Client: The surface my antibody fragment covers includes a helix, neighbouring strands and several loops of an isopropylmalate dehydrogenase-like domain-containing protein.

The target is: MAGHNIVVFAGDHAGPEVVAEGIKVLKAIEQHSPSAGKFNLQDHLLGGCSIDATGSPLTDEALAAANAADAVLLGAIGGPK

The starting binder is: VH: QVQLQESGPGLVKPSETLSLTCTVSGGSISDYYYYWGWIRQPPGKGLEWIGSITYYGIIRYNPSLKSRVTISVDTSKNQFSLKMNSMTAADTAVYYCARLEGYYYGSSKSRGRLAFDYWGQGTLVTVSS VL: QSALTQPPSVSGAPGQRVAISCTGSSANIKLKGPVHWYQQLPRTAPKLLIYGKNKRPSGVPDRFSGSQSGTSASLVITGLQPEDEADYFCQSLEYSLMMSVFGTGTKVTVL

Structure prediction before any mutation:
């Protein structure tokens, strides 16, 4: 059982681009260093995109997933503007 | 214009694995703004979302299908793919690939969000012995 | 399989107005996110018709309009034309699972 559960909040503005680059690093680690284990990614909404989709900047479900994860990968967060 | 085209076998035997590929042209699959999705439609019935993937590897699956579905991307070929194990007659459907717009802020020109703006023509997959 | 509820069919004469409802649970449509609409002409792929609350992609006539309130959304076609005879599907995000959910579909018949 070699897995690392990571919750991903891409966020708004440049956040998705930043997260995309971070995930490429994680993939390279998996390939270059197999003993590091696998990264299991689960995305959720945070901030402006979450407000648009759900009415809340952070839902109870997303918060619970983040609290249960081994780590959080956070992009860039802004409000609606 | 962005175009999507499904390819793969039209006939699959029961219990075998379906494998489909979507080729993207007129645009790049390596765009952080978009998700790339699979949707199916049994003959004469409605649309069912199967799942979606970003080019950098965030994957979402329909929970009812998750145990037997794998979606992957090959950025070097500008393609993404669907595998579905343990096919049955109930899986007979037209399978579509489609592009899903993501969220973007920081501009007054907000785009549609989580809508499928470009679709492939669809490919009929029949599950029959 | 979760699905948004639409009437199976509606009909109208050329020039008339028809409306198609899309309803769901509070988690799918209730003020949380936009409903989108697709037109599917016979034996063709679906085509995005309305996105967001009521926005039309380039090339979609202004006789198509959308609205959304509470747990319900509606697509309206005014000035109904013979070429509007098609199946129409709504779609939204099922938020808790981050999944797309389609409506059951409505066949529009032009009399």
């Amino acid at each position: 059982m070699a897995g690392h559960n990571i919750v991903v909040f891409a966020g708004d503005h440049a956040g998705p681009e930043v997260v995309a680059e971070g995930i490429k690093v994680l993939k390279a680690i998996e390939q270059h260093s197999p003993s590091a284990g696998k990264f299991n990614l689960q995305d959720h909404l945070l901030g402006g995109c979450s407000i648009d989709a759900t009415g809340s900047p952070l839902t109870d479900e997303a918060l619970a997933a983040a609290n249960a994860a081994d780590a959080v990968l956070l992009g860039a967060i802004g409000g609606p503007k | 214009q962005v175009q999507l085209q499904e390819s793969g076998p039209g006939l699959v035997k029961p219990s075998e694995t379906l494998s489909l590929t979507c080729t993207v042209s007129g645009g790049s699959i390596s765009d952080y703004y978009y998700y790339w999705g699979w949707i199916r439609q049994p003959p004469g019935k409605g649309l069912e979302w199967i799942g979606s993937i970003t080019y950098y590897g965030i994957i979402r699956y329909n929970p009812s299908l998750k145990s037997r579905v794998t979606i992957s991307v090959d950025t070097s070929k500008n393609q993404f793919s669907l595998k579905m194990n343990s096919m049955t007659a109930a899986d007979t459907a037209v399978y579509y690939c489609a592009r899903l717009e993501g969220y973007y802020y920081g501009s007054s020109k907000s785009r549609g969000r989580l809508a499928f703006d470009y679709w492939g023509q669809g490919t009929l997959v029949t599950v029959s012995s | 399989q979760s699905a948004l509820t639409q009437p199976p069919s509606v009909s109208g004469a050329p020039g008339q107005r028809v409306a198609i409802s899309c309803t769901g649970s509070s988690a799918n449509i209730k003020l949380k996110g936009p409903v989108h609409w697709y037109q599917q002409l016979p034996r063709t792929a679906p085509k995005l018709l309305i996105y967001g609350k009521n926005k039309r992609p380039s090339g979609v006539p202004d006789r198509f309009s959308g609205s959304q309130s509470g747990t319900s959304a509606s697509l309206v076609i005014t000035g109904l034309q013979p070429e509007d005879e098609a199946d129409y599907f709504c779609q939204s995000l099922e938020y808790s699972l981050m999944m797309s959910v389609f409506g059951t579909g409505t066949k529009v018949t032009v009399l």

Consultant: Every structure and binding effect here is computed, not measured. Numbering is sequential along each chain. Binder residues carry VH or VL, and the rest are the target's. Each variant is built on the incumbent, the best design so far.

Client: VH Y105, in CDR-H3, lies against D12, H13, G48, D52 and P80. Is VH Y105→F likely to strengthen binding?

Consultant: No, the prediction is neutral. Phenylalanine covers a similar patch and makes backbone hydrogen bonds to H13, so the hydroxyl seems dispensable.

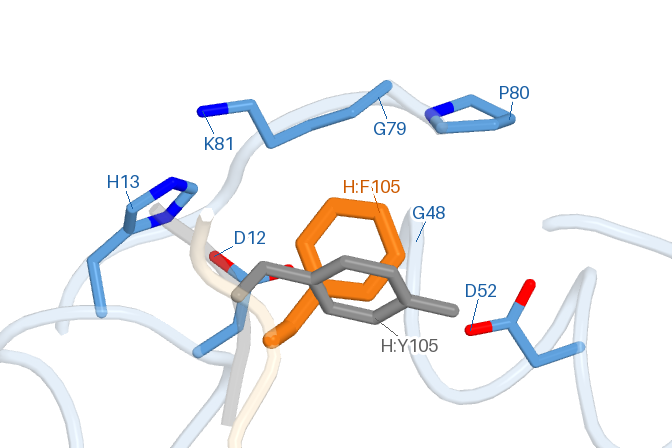
VH Y105→F near D12, H13 and P80, with the old side chain gray, the new one orange and the target blue. Here and below, any dashes link polar atoms that lie close in one sampled model; some don't hold up in repeat predictions, and the text doesn't count them.

Client: VH G57, in CDR-H2, grazes L41. Where does VH G57→M land relative to the incumbent?

Consultant: On par, as modelled. Methionine only skims K27 and L41, probably burying too little to matter.

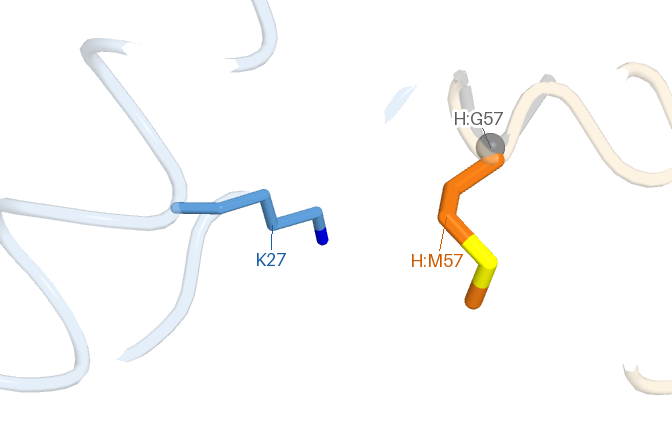
VH G57→M near K27.

Client: Next door, VH Y56 rests on A20 and I23 of the helix. How would you classify binding with VH Y56→F?

Consultant: Predicted to be unchanged. Phenylalanine keeps both contacts, and this nonpolar patch presumably has little use for a hydroxyl.

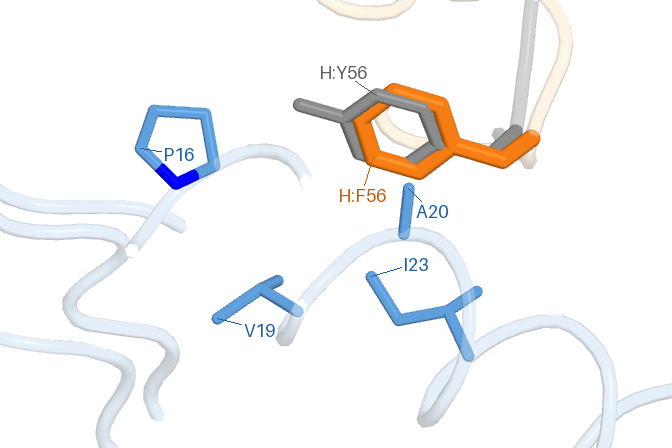
VH Y56→F beside A20 and I23.

Client: VH Y32, in CDR-H1, sits against P16 and E17. Which way does VH Y32→F move binding?

Consultant: Neither way, by prediction. Both contacts persist, suggesting that the ring supplies them.

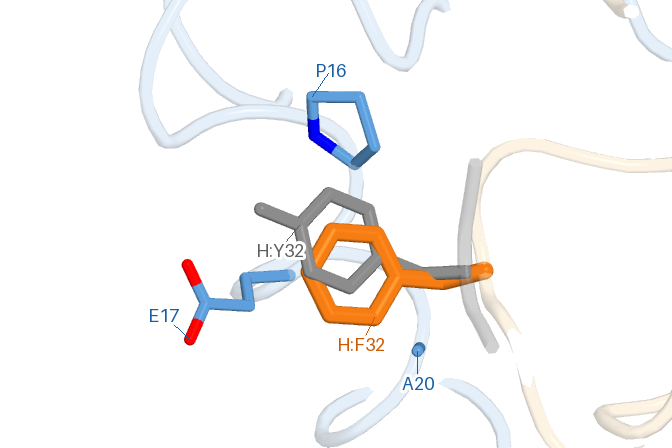
VH Y32→F beside P16 and E17.

Client: VH Y35, in the same loop, just reaches D43. Tell me if VH Y35→I compromises binding.

Consultant: No, predicted binding is intact. Isoleucine makes no lasting contact, but there is apparently little to lose. The starting design remains the incumbent.

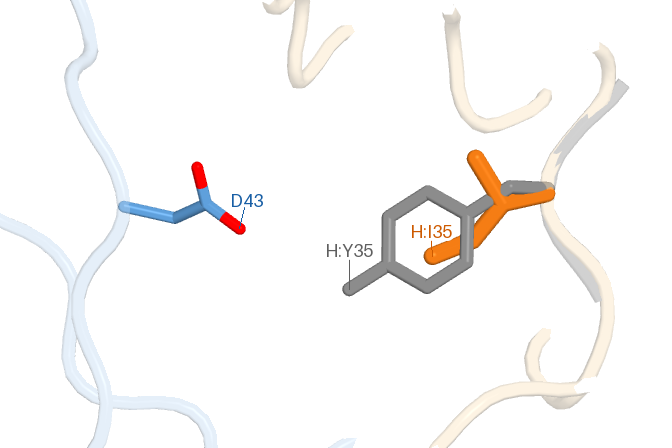
VH Y35→I near D43.

Client: VL K32, in CDR-L1, brushes A53. Is VL K32→R likely to strengthen binding?

Consultant: Yes, that is the prediction, and this becomes the incumbent. Arginine forms a salt bridge with E61, plausibly because its longer reach and broad charged tip suit that carboxylate. VH Y105 also gains a backbone hydrogen bond with H13.

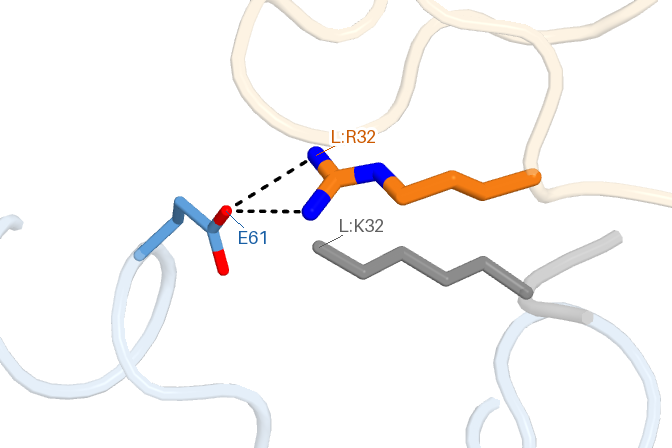
VL K32→R with E61, the old binder laid onto the new pose.

Client: VH I59 grazes L41, VH G106 grazes H13, and VH L114 has no stable contact. Where do VH I59→L, VH G106→R and VH L114→D together land?

Consultant: Above the incumbent in the predictions, so all three carry forward. Their own contacts stay much the same, but VH Y32 now hydrogen-bonds to E21, and VH Y33 to E17. The effect may be indirect, through loop positioning, and no single substitution can take the credit.

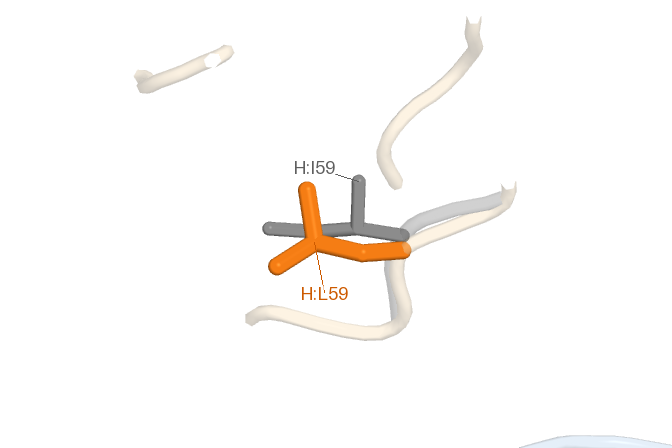
VH I59→L, with no target residue close enough to draw.

Client: In CDR-H3, VH S108 skims H13 and G79 through K81, and VH R111 salt-bridges D52. In CDR-L3, VL M98 rests on H44 and L45. Classify binding with VH S108→W, VH R111→A and VL M98→H.

Consultant: Decreased, as modelled. Tryptophan settles against H13 and histidine hydrogen-bonds to D43, but alanine only grazes D52. Losing the salt bridge or the methionine's packing may outweigh the gains, though the causes cannot be separated.

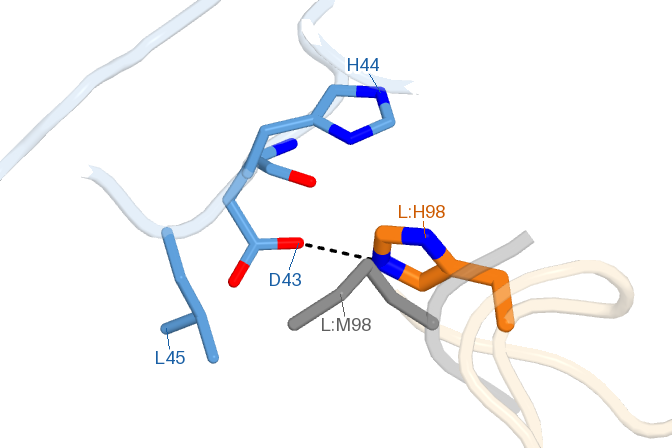
VL M98→H beside D43, H44 and L45.

Client: In the incumbent, VH Y35 hydrogen-bonds to D43, VH L59 brushes L41, and VH R111 pairs with D52. Which direction does binding take with VH Y35→T, VH L59→V and VH R111→N?

Consultant: Downward, by prediction. None of the smaller residues holds a contact, and hydrogen bonds from VH Y33 to E17 and VH Y55 to K24 vanish too. The combined loss of polar contacts may be responsible.

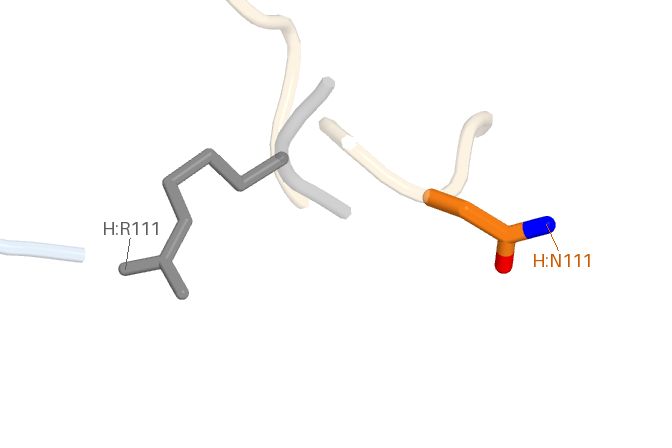
VH R111→N, the old binder laid onto the new pose, with no target residue close enough to draw.

Client: VH S107 lightly touches H13. Does VH S107→Y compromise binding?

Consultant: No, it is expected to hold. The ring finds no stable partner, so its bulk seems to buy nothing.

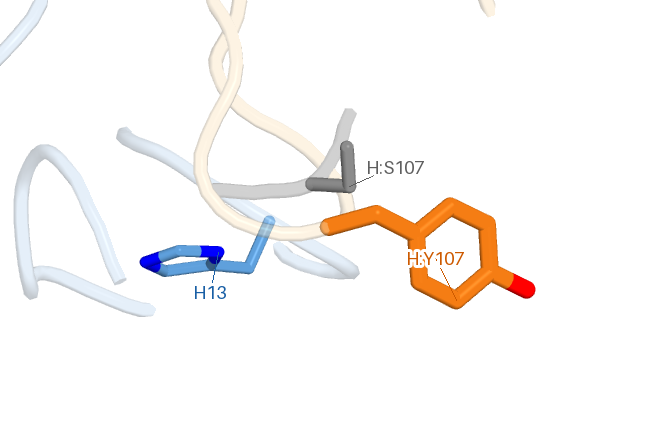
VH S107→Y near H13.

Client: VH R60, in CDR-H2, salt-bridges D43. Is VH R60→E likely to strengthen binding?

Consultant: No, it is predicted to weaken it greatly. Glutamate hydrogen-bonds to the backbone of D43, but puts a negative charge beside that aspartate. Repulsion in place of attraction is the likely cause.

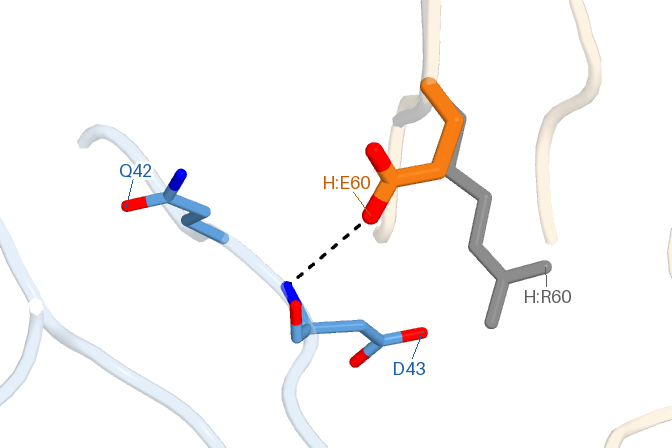
VH R60→E beside Q42 and D43.

Client: VH Y105 now lies against D12, G48, D52, G79 and P80, hydrogen-bonding to D52 and, through its backbone, to D12 and H13. Where does VH Y105→S land?

Consultant: On par, as computed, so the incumbent stays. Serine keeps no lasting contact, and the salt bridge from VH R111 to D52 goes too. These interactions apparently matter less than their appearance suggests.

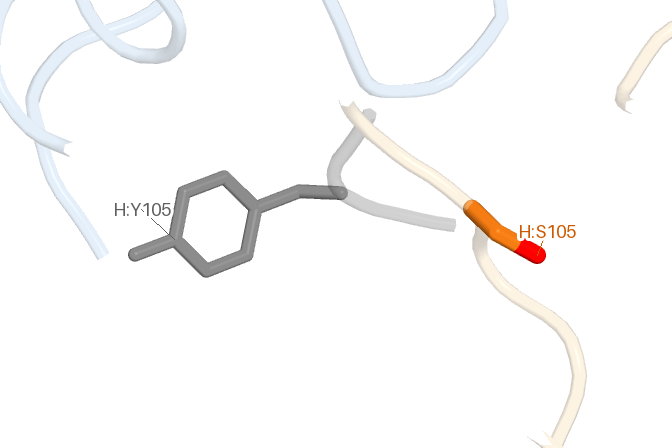
VH Y105→S, the old binder laid onto the new pose, with no target residue close enough to draw.

Client: Starting from those same tyrosine contacts, how would you classify VH Y105→F in this incumbent?

Consultant: Predicted binding increases, making this the new incumbent. Phenylalanine only brushes H13 and E17. However, VH Y103 moves from D52 and A53 onto A10 and P16, and VH Y33 settles against H13. That rearrangement may explain the gain. Since this substitution is neutral in the starting design, its benefit seems to depend on the intervening changes.

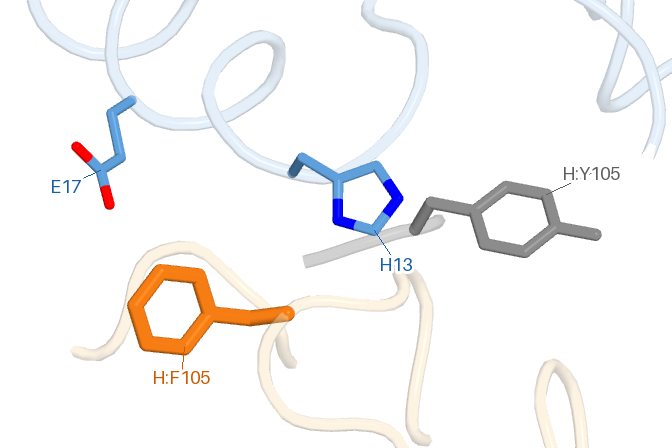
VH Y105→F near H13 and E17, the old binder laid onto the new pose.

Client: VH I58, in CDR-H2, rests on I23 and D43. Which way does VH I58→L move binding?

Consultant: No change is predicted, so isoleucine stays. Leucine keeps both contacts and adds L41. Either aliphatic shape seems to suit this spot between helix and strand.

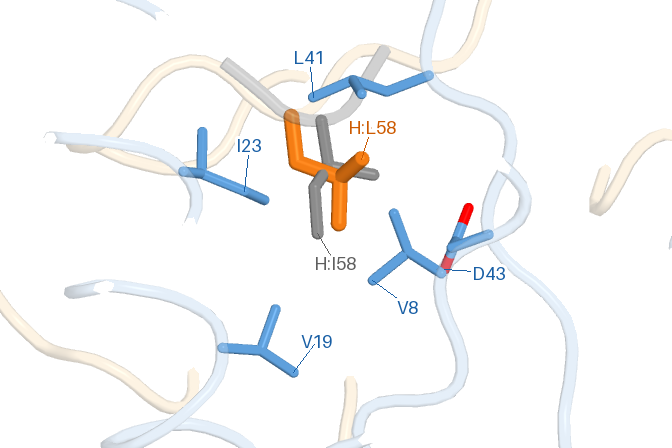
VH I58→L among I23, L41 and D43.

Client: VH Y103 sits on A10 and P16. Tell me if VH Y103→W compromises binding.

Consultant: Yes, according to the prediction. Tryptophan lies against L45, D52 and A53 instead, while VH Y104 loses its backbone hydrogen bonds to D12 and H13. The larger ring probably fits the tyrosine's site poorly and displaces the loop.

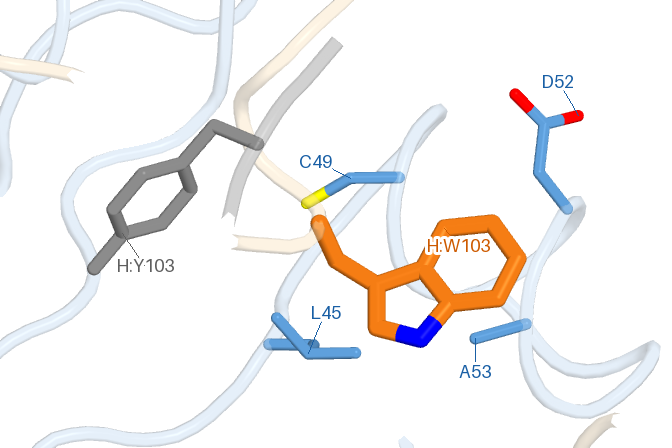
VH Y103→W beside L45, D52 and A53.

Client: VH Y55, in CDR-H2, lies against K24 and hydrogen-bonds to it. Is VH Y55→D likely to strengthen binding?

Consultant: No, a large drop is predicted. Aspartate might be expected to pair with lysine, but it makes no stable contact. The hydrogen bonds from VH Y32 to E21 and VH Y33 to E17 also disappear. It is probably too short to replace the ring, and nearby E21 may repel it.

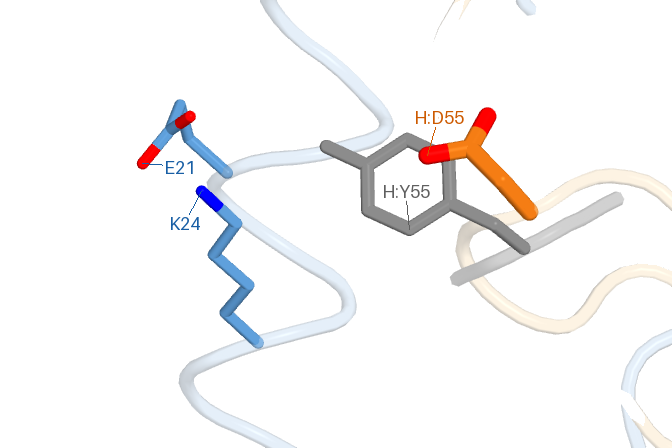
VH Y55→D near E21 and K24.

Client: VH I58 contacts I23 and D43, VH F105 skims H13 and E17, and VL S96, in CDR-L3, rests on E61. Where do VH I58→V, VH F105→Y and VL S96→F land?

Consultant: Below the incumbent, as modelled. Valine trades I23 for L41, and phenylalanine stays against E61. Tyrosine returns to D12, H13 and P80, while VH Y103 slips from A10 and P16 back to D52 and A53. Undoing that rearrangement plausibly contributes, though the other substitutions may share the blame.

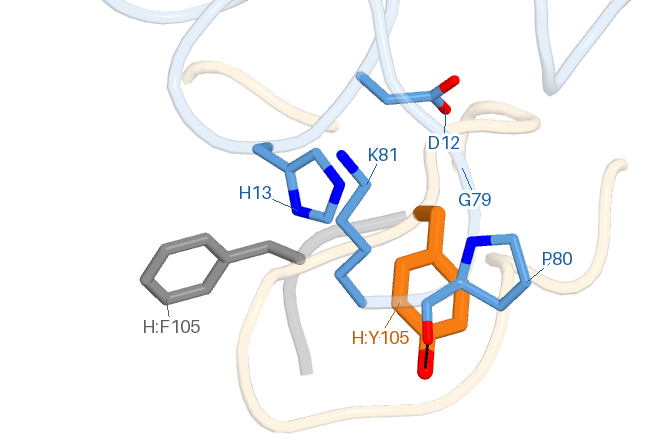
VH F105→Y beside D12, H13, P80 and K81, the old binder laid onto the new pose.

Client: Which design comes out best?

Consultant: The one carrying VL K32→R, VH I59→L, VH G106→R, VH L114→D and VH Y105→F. It is predicted to bind far better than the start, with a confidently modelled interface.

Its sequence is: VH: QVQLQESGPGLVKPSETLSLTCTVSGGSISDYYYYWGWIRQPPGKGLEWIGSITYYGILRYNPSLKSRVTISVDTSKNQFSLKMNSMTAADTAVYYCARLEGYYFRSSKSRGRDAFDYWGQGTLVTVSS VL: QSALTQPPSVSGAPGQRVAISCTGSSANIKLRGPVHWYQQLPRTAPKLLIYGKNKRPSGVPDRFSGSQSGTSASLVITGLQPEDEADYFCQSLEYSLMMSVFGTGTKVTVL

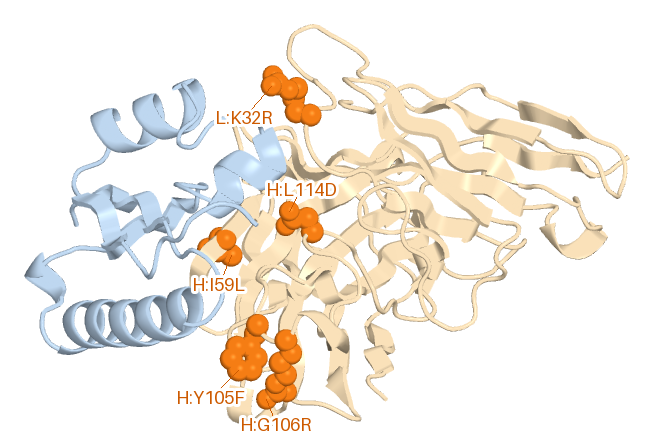
The final complex, target pale blue and binder pale orange, with side chains that differ from the start as orange spheres.

Client: So what does this target want from a binder?

Consultant: The predictions most clearly favor a positive charge at VH 60, facing D43, and tyrosine at VH 55, against K24. Along the helix, they keep tyrosines at VH 32 and VH 33, hydrogen-bonding to E21 and E17. The nonpolar patch around I23 accepts tyrosine or phenylalanine at VH 56, and isoleucine or leucine at VH 58.

In CDR-H3, they favor VH Y103 on A10 and P16, with the backbone of VH Y104 bonded to D12 and H13, and VH R113 paired with D12. Phenylalanine is preferred at VH 105 once the other substitutions are present, apparently for how the loop settles. In VL, Y95 and M98 cover the area around L45. Arginine is favored at VL 32, although its salt bridge to E61 is not among the final contacts.

The predictions argue against acidic residues at VH 55 or VH 60 and tryptophan at VH 103, and show no reward for extra bulk at VH 57 or VH 107.